Nanobody substitutions against a VapC45 PIN-like domain protein

The target is a VapC45 PIN-like domain-containing protein from Hyphomicrobiales: MKIAFDENVPIAMVKVFQTFANERQLKRKIGAFEITSAMQYTPKPGDDDYVKKNDVPWIKRFAAAGGRVIISGDAEMRYVPHERLALIQAGMLVFFFDGKWSQWDFFRKCSLLIHHWPGIANRIKRGKAPAFWHVPLSWHEKAKLRKVSTDDPKKLKLERKAKSQHPARSSSLATKKGEPTAAREPTFFDLIAAPAKKR

The starting nanobody, numbered sequentially like the target: EVQLVESGGGVVQPGGSLRLSCVASRIDLGRRSMAWYRQTPGNQRDWLATISKRGTASYADSVKGRFTVSRDNAKNTVYLQMNSLRPEDTALYYCRDLYEDYWGQGTLVTVSS

Folding the sequences together gives this model.
Amino acid sequence: MKIAFDENVPIAMVKVFQTFANERQLKRKIGAFEITSAMQYTPKPGDDDYVKKNDVPWIKRFAAAGGRVIISGDAEMRYVPHERLALIQAGMLVFFFDGKWSQWDFFRKCSLLIHHWPGIANRIKRGKAPAFWHVPLSWHEKAKLRKVSTDDPKKLKLERKAKSQHPARSSSLATKKGEPTAAREPTFFDLIAAPAKKR
Amino acid sequence: EVQLVESGGGVVQPGGSLRLSCVASRIDLGRRSMAWYRQTPGNQRDWLATISKRGTASYADSVKGRFTVSRDNAKNTVYLQMNSLRPEDTALYYCRDLYEDYWGQGTLVTVSS
Repeated sequence: MKIAFDENVPIAMVKVFQTFANERQLKRKIGAFEITSAMQYTPKPGDDDYVKKNDVPWIKRFAAAGGRVIISGDAEMRYVPHERLALIQAGMLVFFFDGKWSQWDFFRKCSLLIHHWPGIANRIKRGKAPAFWHVPLSWHEKAKLRKVSTDDPKKLKLERKAKSQHPARSSSLATKKGEPTAAREPTFFDLIAAPAKKR
Repeated sequence: EVQLVESGGGVVQPGGSLRLSCVASRIDLGRRSMAWYRQTPGNQRDWLATISKRGTASYADSVKGRFTVSRDNAKNTVYLQMNSLRPEDTALYYCRDLYEDYWGQGTLVTVSS
């Protein structure tokens, strides 16, 4: 099973987790995985499929290479309509880190991913894709991966706000959008904020 | 050799403003999430702000509303606009590449009380 870490996961974690995934006892317990970086599939300027600031080309290349799983430090992918749709159309199983994960030091990032690795491996083995999962920023035994909608997050937030204020208004927002192009704010990165303490 | 070079630090009065720059060489920032940190003597580096490759920013509570991170990919540069500076903002300020974990050498900001 081929897993890509996106450009918001430190490259050193790709190397560490490739060694981790090759450990004999672990492979027997939870299966074999090939860990790679999204950078290996990212077009360079001058390539026919190069698009500035766009994840669609590397997602397509990764899918064409038999990739099915993405671990992402960039939850914005599900807010950008063409990137979200590319993940869905490619049948991707995506695990997003929440909150201020990107600001953590290397060891804290590794520790969290190791803690949730059995849950991630189990979702990969079940093979139900496309699907989006949130990885909680917690080591508590009861903190589990949470499946999230593949729908436009801005649409879902507007529907929740309309229902909490004026339930009768929520349906009109759905008819106004022929294309899910959104000035997306807030992102679900805004849900959790705890600064890293160690370097 | 990859380099991140911070500049724009200096001495400023409380309530003042500074704009820090982080210029990269031998690394294309256009596909990188970048972050700003600061460090006081005897303490760990504190995260301040992150800017995604798409320009979306997030901030530590201590600087939210006062600091603004931005990028200019044509100049291969990330900025930190610091407004309403306080004596407790006195620190060495670093930029960081979140993918390959490169750091700059830092630029000193002193807010004199």

All structures and binding changes here are computed predictions, unconfirmed by measurement.

1. In the binder's CDR2, R54 forms salt bridges with target D55, D74, E76 and E83 and rests against V80. Is the R54→L mutant predicted to bind more strongly? No, it appears to bind more weakly, and the starting design remains the running best. No reliable binding pose emerges, probably because leucine offers this cluster of carboxylates neither charge nor hydrogen bonds.

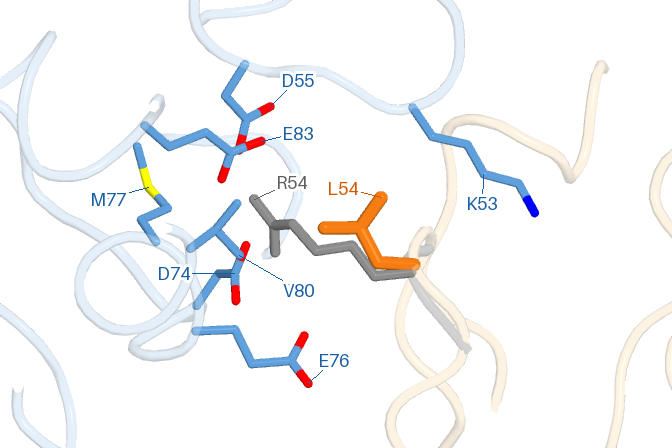
R54→L laid onto the earlier pose near target D55, D74, E76 and E83, with the old side chain gray, the new one orange and target residues blue. These views use one predicted model apiece and draw its polar contacts as dashes; the text counts only contacts that most of the models share.

2. Binder R32, in CDR1, has no steady contact with the target. Does R32→F show enhanced predicted affinity? Yes, greatly enhanced, and it becomes the running best. F32 lies against target E7 and M39. The pose shifts, bringing binder R31 against M39 and binder K53 against E7, while binder R96 gains a hydrogen bond to the target's W104 backbone. The ring probably supplies a nonpolar surface that suits the methionine and the glutamate's carbon stem.

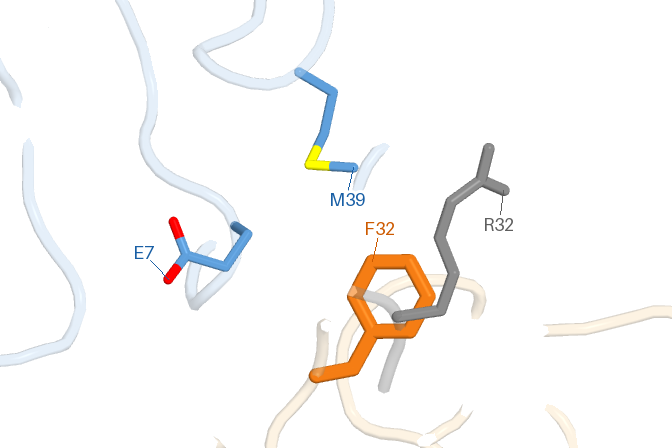
R32→F with target E7 and M39.

3. Binder K53, in CDR2, lies along target E7 and forms salt bridges with it and D55. Does K53→Y compromise predicted binding relative to the running best? Yes, severely, and it is dropped. The mutant has no convincing pose. Tyrosine can donate a hydrogen bond, but these acids likely need a positive partner.

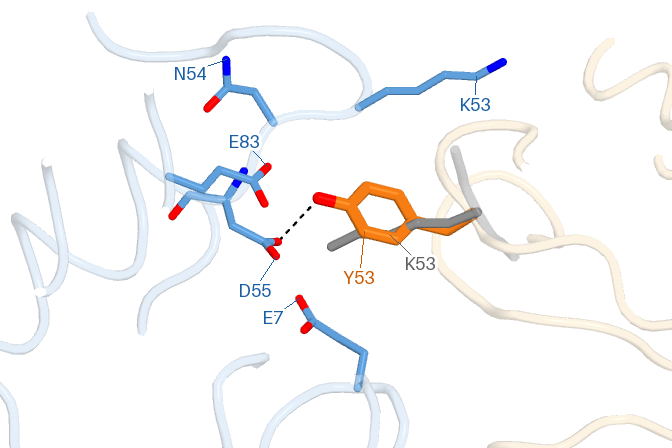
K53→Y with target E7, D55 and E83.

4. Binder L98, in CDR3, only grazes target P10 and S102. After L98→M, is the binder expected to bind more or less avidly? Less avidly, it seems, so leucine stays. The pose shifts, and methionine brushes the same residues and target K109 without settling against any. These faint contacts do not explain the decline.

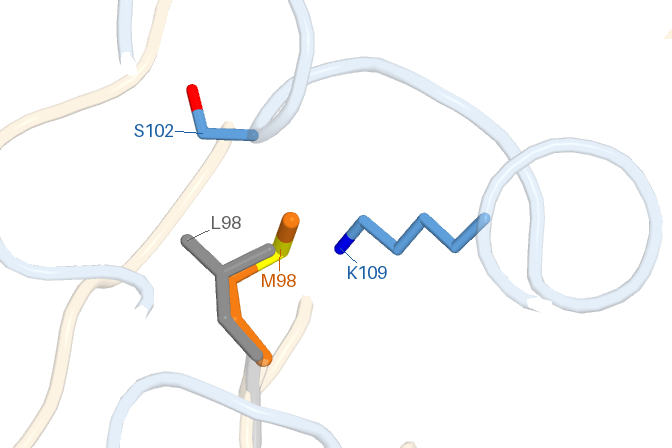
L98→M with target S102 and K109.

5. In CDR3, binder Y99 nestles against target E7, I11 and M39, hydrogen-bonds to S37, and pairs its backbone with that of I11. Binder D101 just brushes target F106 and R199. Would Y99→A with D101→T be worth keeping? Not especially; predicted binding barely changes, and the running best stands. In a shifted pose, A99 makes backbone hydrogen bonds with E7 and I11, while T101 takes up contact with M39. Binder K53 gains a salt bridge to target D74, but binder Y37 loses its bond to the target's Q103 backbone. Gains may offset the missing ring, though neither substitution is tested alone.

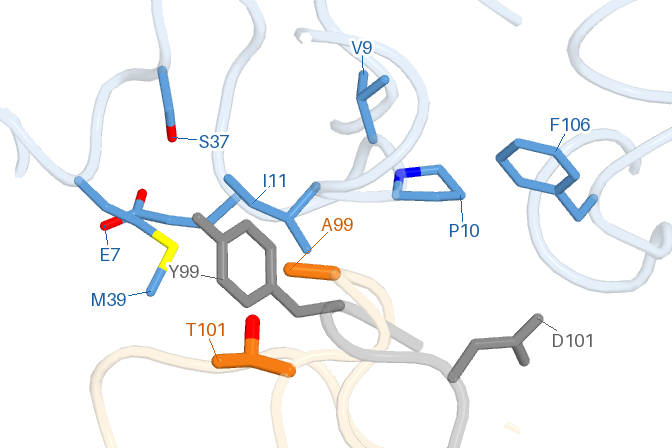
Y99→A and D101→T with target E7, I11, M39 and F106.

6. With Y99→H, a smaller ring replaces the one that meets target E7, I11, S37 and M39. Is this mutant predicted to hold on as well as before? No, it holds on far less well and is discarded. Histidine still touches E7, I11 and M39 and hydrogen-bonds to the target backbone at E7, V9 and I11. However, the S37 bond is gone, and the shifted pose loosens binder K53's packing against E7. Reach may matter, although the alanine double mutant shows that the S37 bond is not always essential.

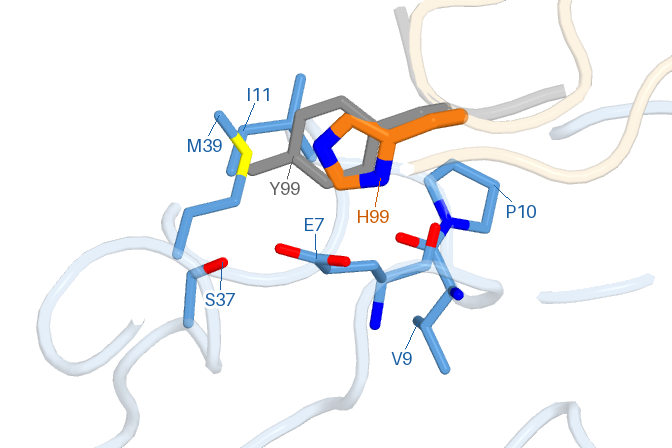
Y99→H with target E7, V9, I11, S37 and M39.

7. Y99→Q puts a flexible amide in place of the same binder ring, beside target I11 and M39. Is it predicted to bind more strongly? No, much more weakly, so tyrosine stays. No trustworthy pose is found. Glutamine may bring polar atoms into a partly nonpolar site without covering it as the ring does.

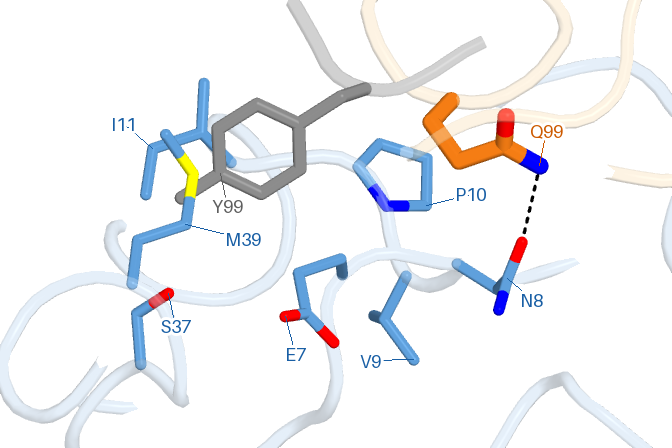
Y99→Q with target E7, I11, S37 and M39.

8. This mutant combines Y99→Q, at that same site, with R31→L and Y102→E. Binder R31, in CDR1, leans on target M39, while Y102, in CDR3, has no lasting contact. Is predicted affinity enhanced over the running best? No, it is sharply diminished, and none of the three is kept. The pose is again uncertain. Y99→Q alone does similar damage, so little can be learned about its companions.

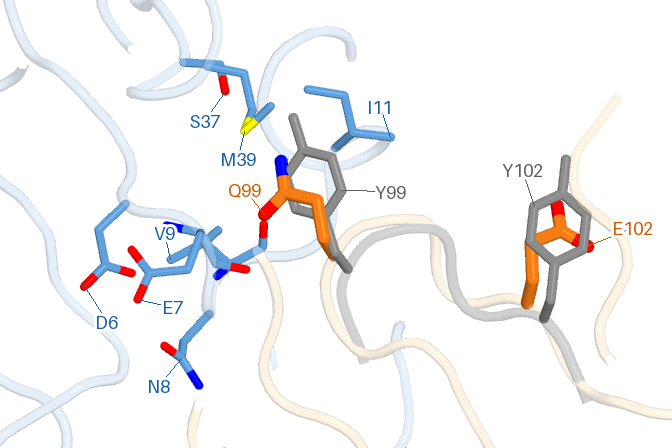
Y99→Q and Y102→E with target E7, I11, S37 and M39.

9. Binder S52, in CDR2, hydrogen-bonds to target E76. Does S52→M compromise predicted binding? Yes, and serine is retained. Methionine lies against target D74, the pose moves, and E76 also loses its salt bridge with binder R54 and its hydrogen bond with binder T56. A long nonpolar side chain seems to disrupt the whole polar network around this helix residue.

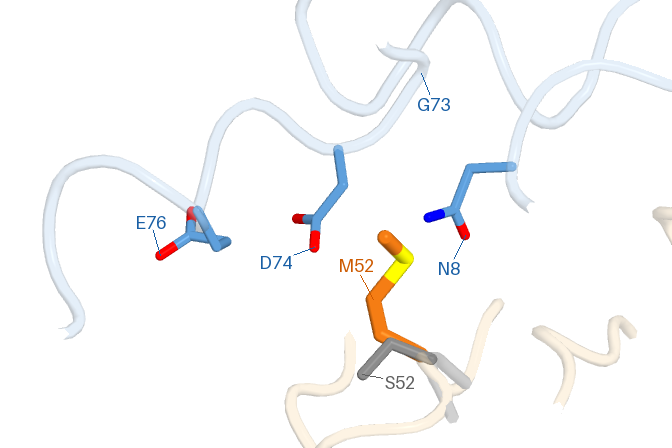
S52→M with target D74 and E76.

10. Binder R96, in CDR3, hydrogen-bonds to the target's W104 backbone but sits near the like-charged K109. After R96→N, is modelled binding more or less avid? Less avid, so arginine stays. Asparagine finds no steady partner, and as the pose shifts, framework residue Y37 loses its bond to the target's Q103 backbone. Arginine's reach is apparently worth more than relief from the repulsion.

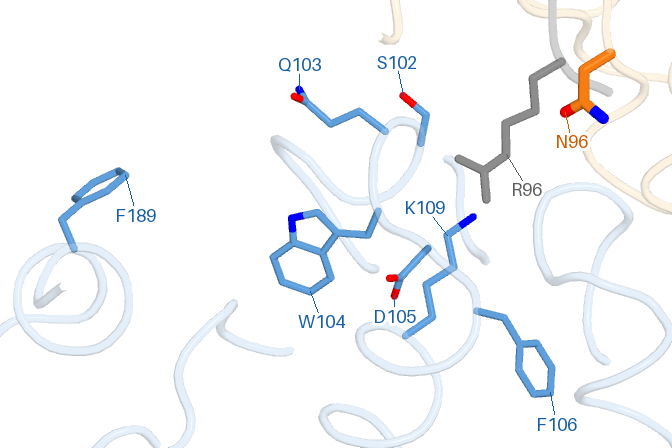
R96→N with target Q103, W104 and K109.

11. K53→A trims the binder lysine that pairs with target E7 and D55. Would it be worth keeping? No, predicted binding declines steeply, and no dependable pose remains. Since both small alanine and bulky tyrosine fare badly, the lost charge is a likelier cause than crowding.

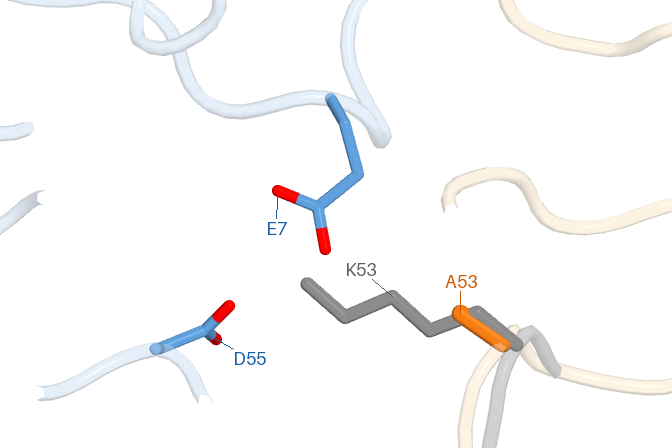
K53→A with target E7 and D55.

12. Binder S33, in CDR1, hydrogen-bonds to N8 in a target loop. Is the S33→Y mutant expected to hold on as well as before? No, it holds on less well and is set aside. Tyrosine presses against target N8, D74 and S102 and hydrogen-bonds to D74, which also gains a salt bridge with binder K53 in the shifted pose. Losing the hydrogen bond to N8 may outweigh these additions.

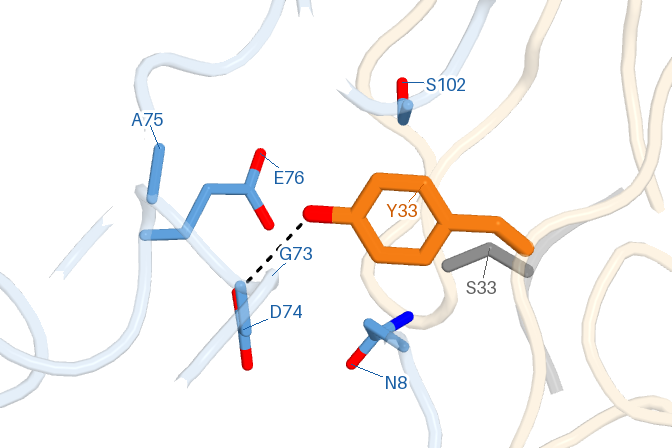
S33→Y with target N8, D74 and S102.

13. Y99→M offers a flexible, nonpolar replacement for the binder ring that covers target E7, I11 and M39. Is it predicted to bind more strongly? No, far more weakly, and the running best is unchanged. With no credible pose to inspect, the inference is only that hydrophobicity is not enough. Tyrosine's shape and hydroxyl may both help.

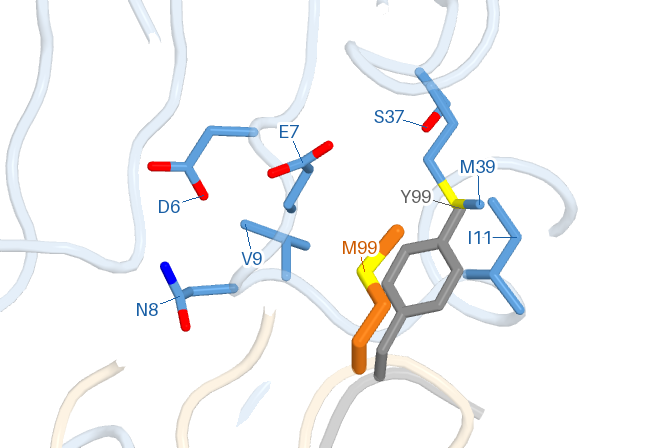
Y99→M with target E7, I11, S37 and M39.

14. Binder R31 rests on target M39, and binder T56, in CDR2, hydrogen-bonds to target E76. Does R31→Y with T56→N show enhanced predicted affinity? Yes, and both enter the running best. Y31 spans M39 and T42 and hydrogen-bonds to the target's P43 backbone. N56 preserves the bond to E76 and also fits against it. Either closer fit could explain the gain, since neither substitution is isolated.

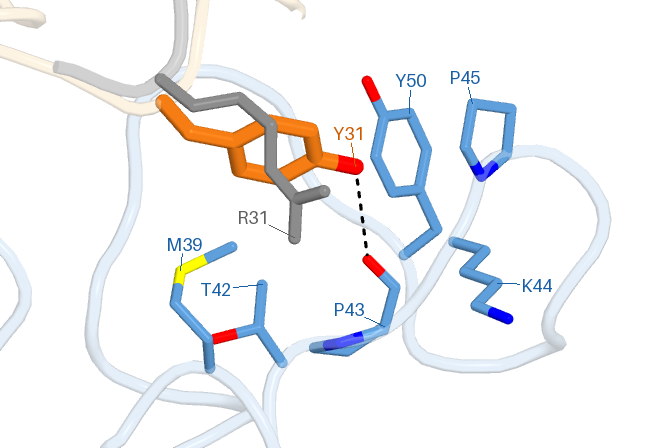
R31→Y with target M39, T42 and P43.

15. S33→Y now replaces the serine bonded to target N8 in a binder carrying Y31 and N56. Does it compromise predicted binding? Yes, badly, and it is not adopted. Y33 again touches N8 and bonds to D74. The pose shifts, adding salt bridges from binder K53 to target D74 and from binder D28 to the target's own K53. But Y31 loses M39 and P43, and binder K53 packs less against E7, suggesting that the new ring unseats its neighbors.

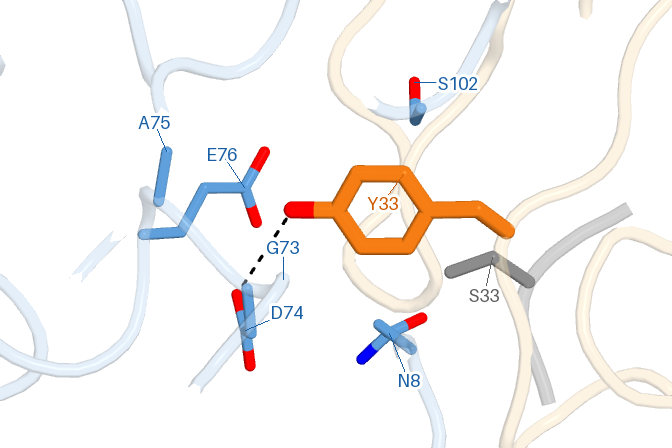
S33→Y with target N8, D74 and E76.

16. Binder E100, in CDR3, makes only glancing contact with I11 on a target helix. After E100→Y, is the binder expected to bind more or less avidly? More avidly, it seems, making this the running best. The pose adjusts and Y100 settles against I11. An aromatic face probably suits that hydrocarbon side chain better than a carboxylate does.

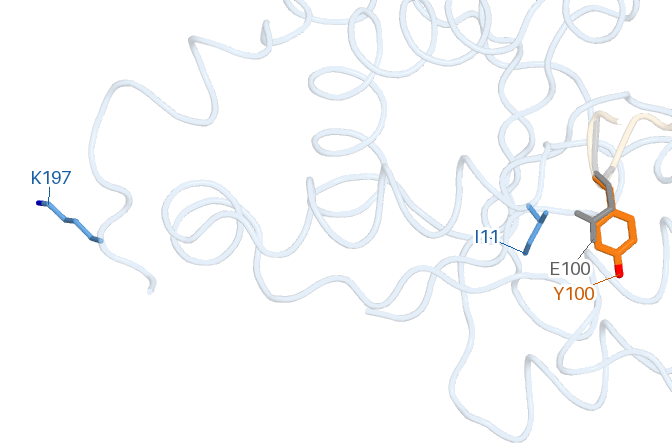
E100→Y with target I11 and K197.

17. With Y100 in place, binder S33 still hydrogen-bonds to target N8. Would S33→Y be worth keeping here? No, predicted binding declines, so serine stays. Y33 meets N8 and D74 as before, binder K53 reaches D74, and binder L98 closes on target S102. Yet the hydrogen bond to N8 is forfeited, as is Y31's bond to the P43 backbone, and the gains apparently do not cover these losses.

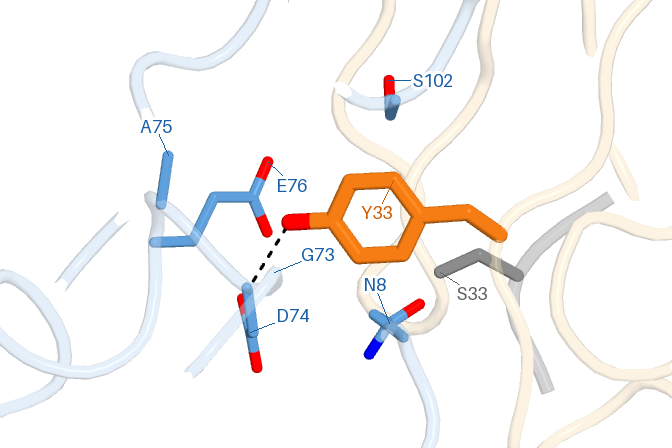
S33→Y with target N8, D74 and S102.

18. This mutant joins S33→Y with L98→N and D101→M. Binder S33 bonds to target N8, L98 skims target residues E7 to P10 and S102, and D101 grazes target F106. Is it predicted to hold on as well as before? Yes, and even better, so all three are carried forward. In a shifted pose, Y33 bonds to D74, N98 bonds to N8 and the S102 backbone, and M101 lies against P10, D105 and F106. Binder K53 gains D74, binder R96 trades a backbone bond to Q103 for one to S102, and Y31 loses P43. N98 may restore the hydrogen bond that N8 loses with serine, while M101 adds nonpolar contact, but their shares cannot be separated.

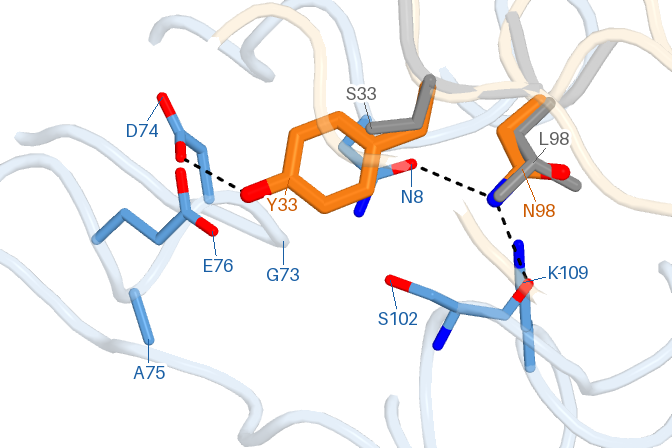
L98→N and S33→Y, with the old binder laid onto the new pose near target N8, D74 and S102.

The best design overall carries R31→Y, R32→F, S33→Y, T56→N, L98→N, E100→Y and D101→M. It is predicted to bind far better than the start, with a confidently modelled interface: EVQLVESGGGVVQPGGSLRLSCVASRIDLGYFYMAWYRQTPGNQRDWLATISKRGNASYADSVKGRFTVSRDNAKNTVYLQMNSLRPEDTALYYCRDNYYMYWGQGTLVTVSS

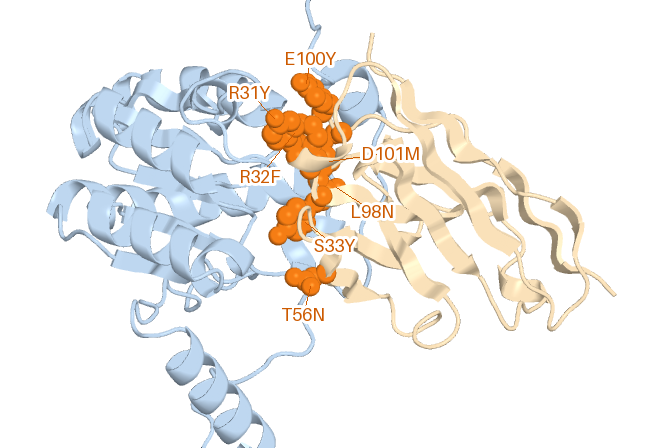
The final complex, with the target pale blue, the binder pale orange and side chains that differ from the start as orange spheres.

The predictions favor a binder that meets the target's acids with positive charge: lysine at binder position 53 for E7, D55 and D74, and arginine at 54 for D55, D74, E76 and E83. Small polar residues at 52 and 56 complete the network around E76. Arginine at 96 reaches the target backbone near W104, and framework Y37 and W47 hold target Q103.

Around target I11 and M39, they favor aromatic rings: phenylalanine at binder position 32 and tyrosine at 99 and 100. Tyrosine at 31 is supported only alongside N56. Likewise, tyrosine at 33, asparagine at 98 and methionine at 101 are favored as a set, serving target D74, N8 and F106 respectively.

They disfavor removing the charge at binder positions 53 or 54, shortening 96 to asparagine, placing methionine at 52 or 98, and swapping Y99 for histidine, glutamine or methionine. Tyrosine at 33 is also best avoided on its own, despite the contacts it adds.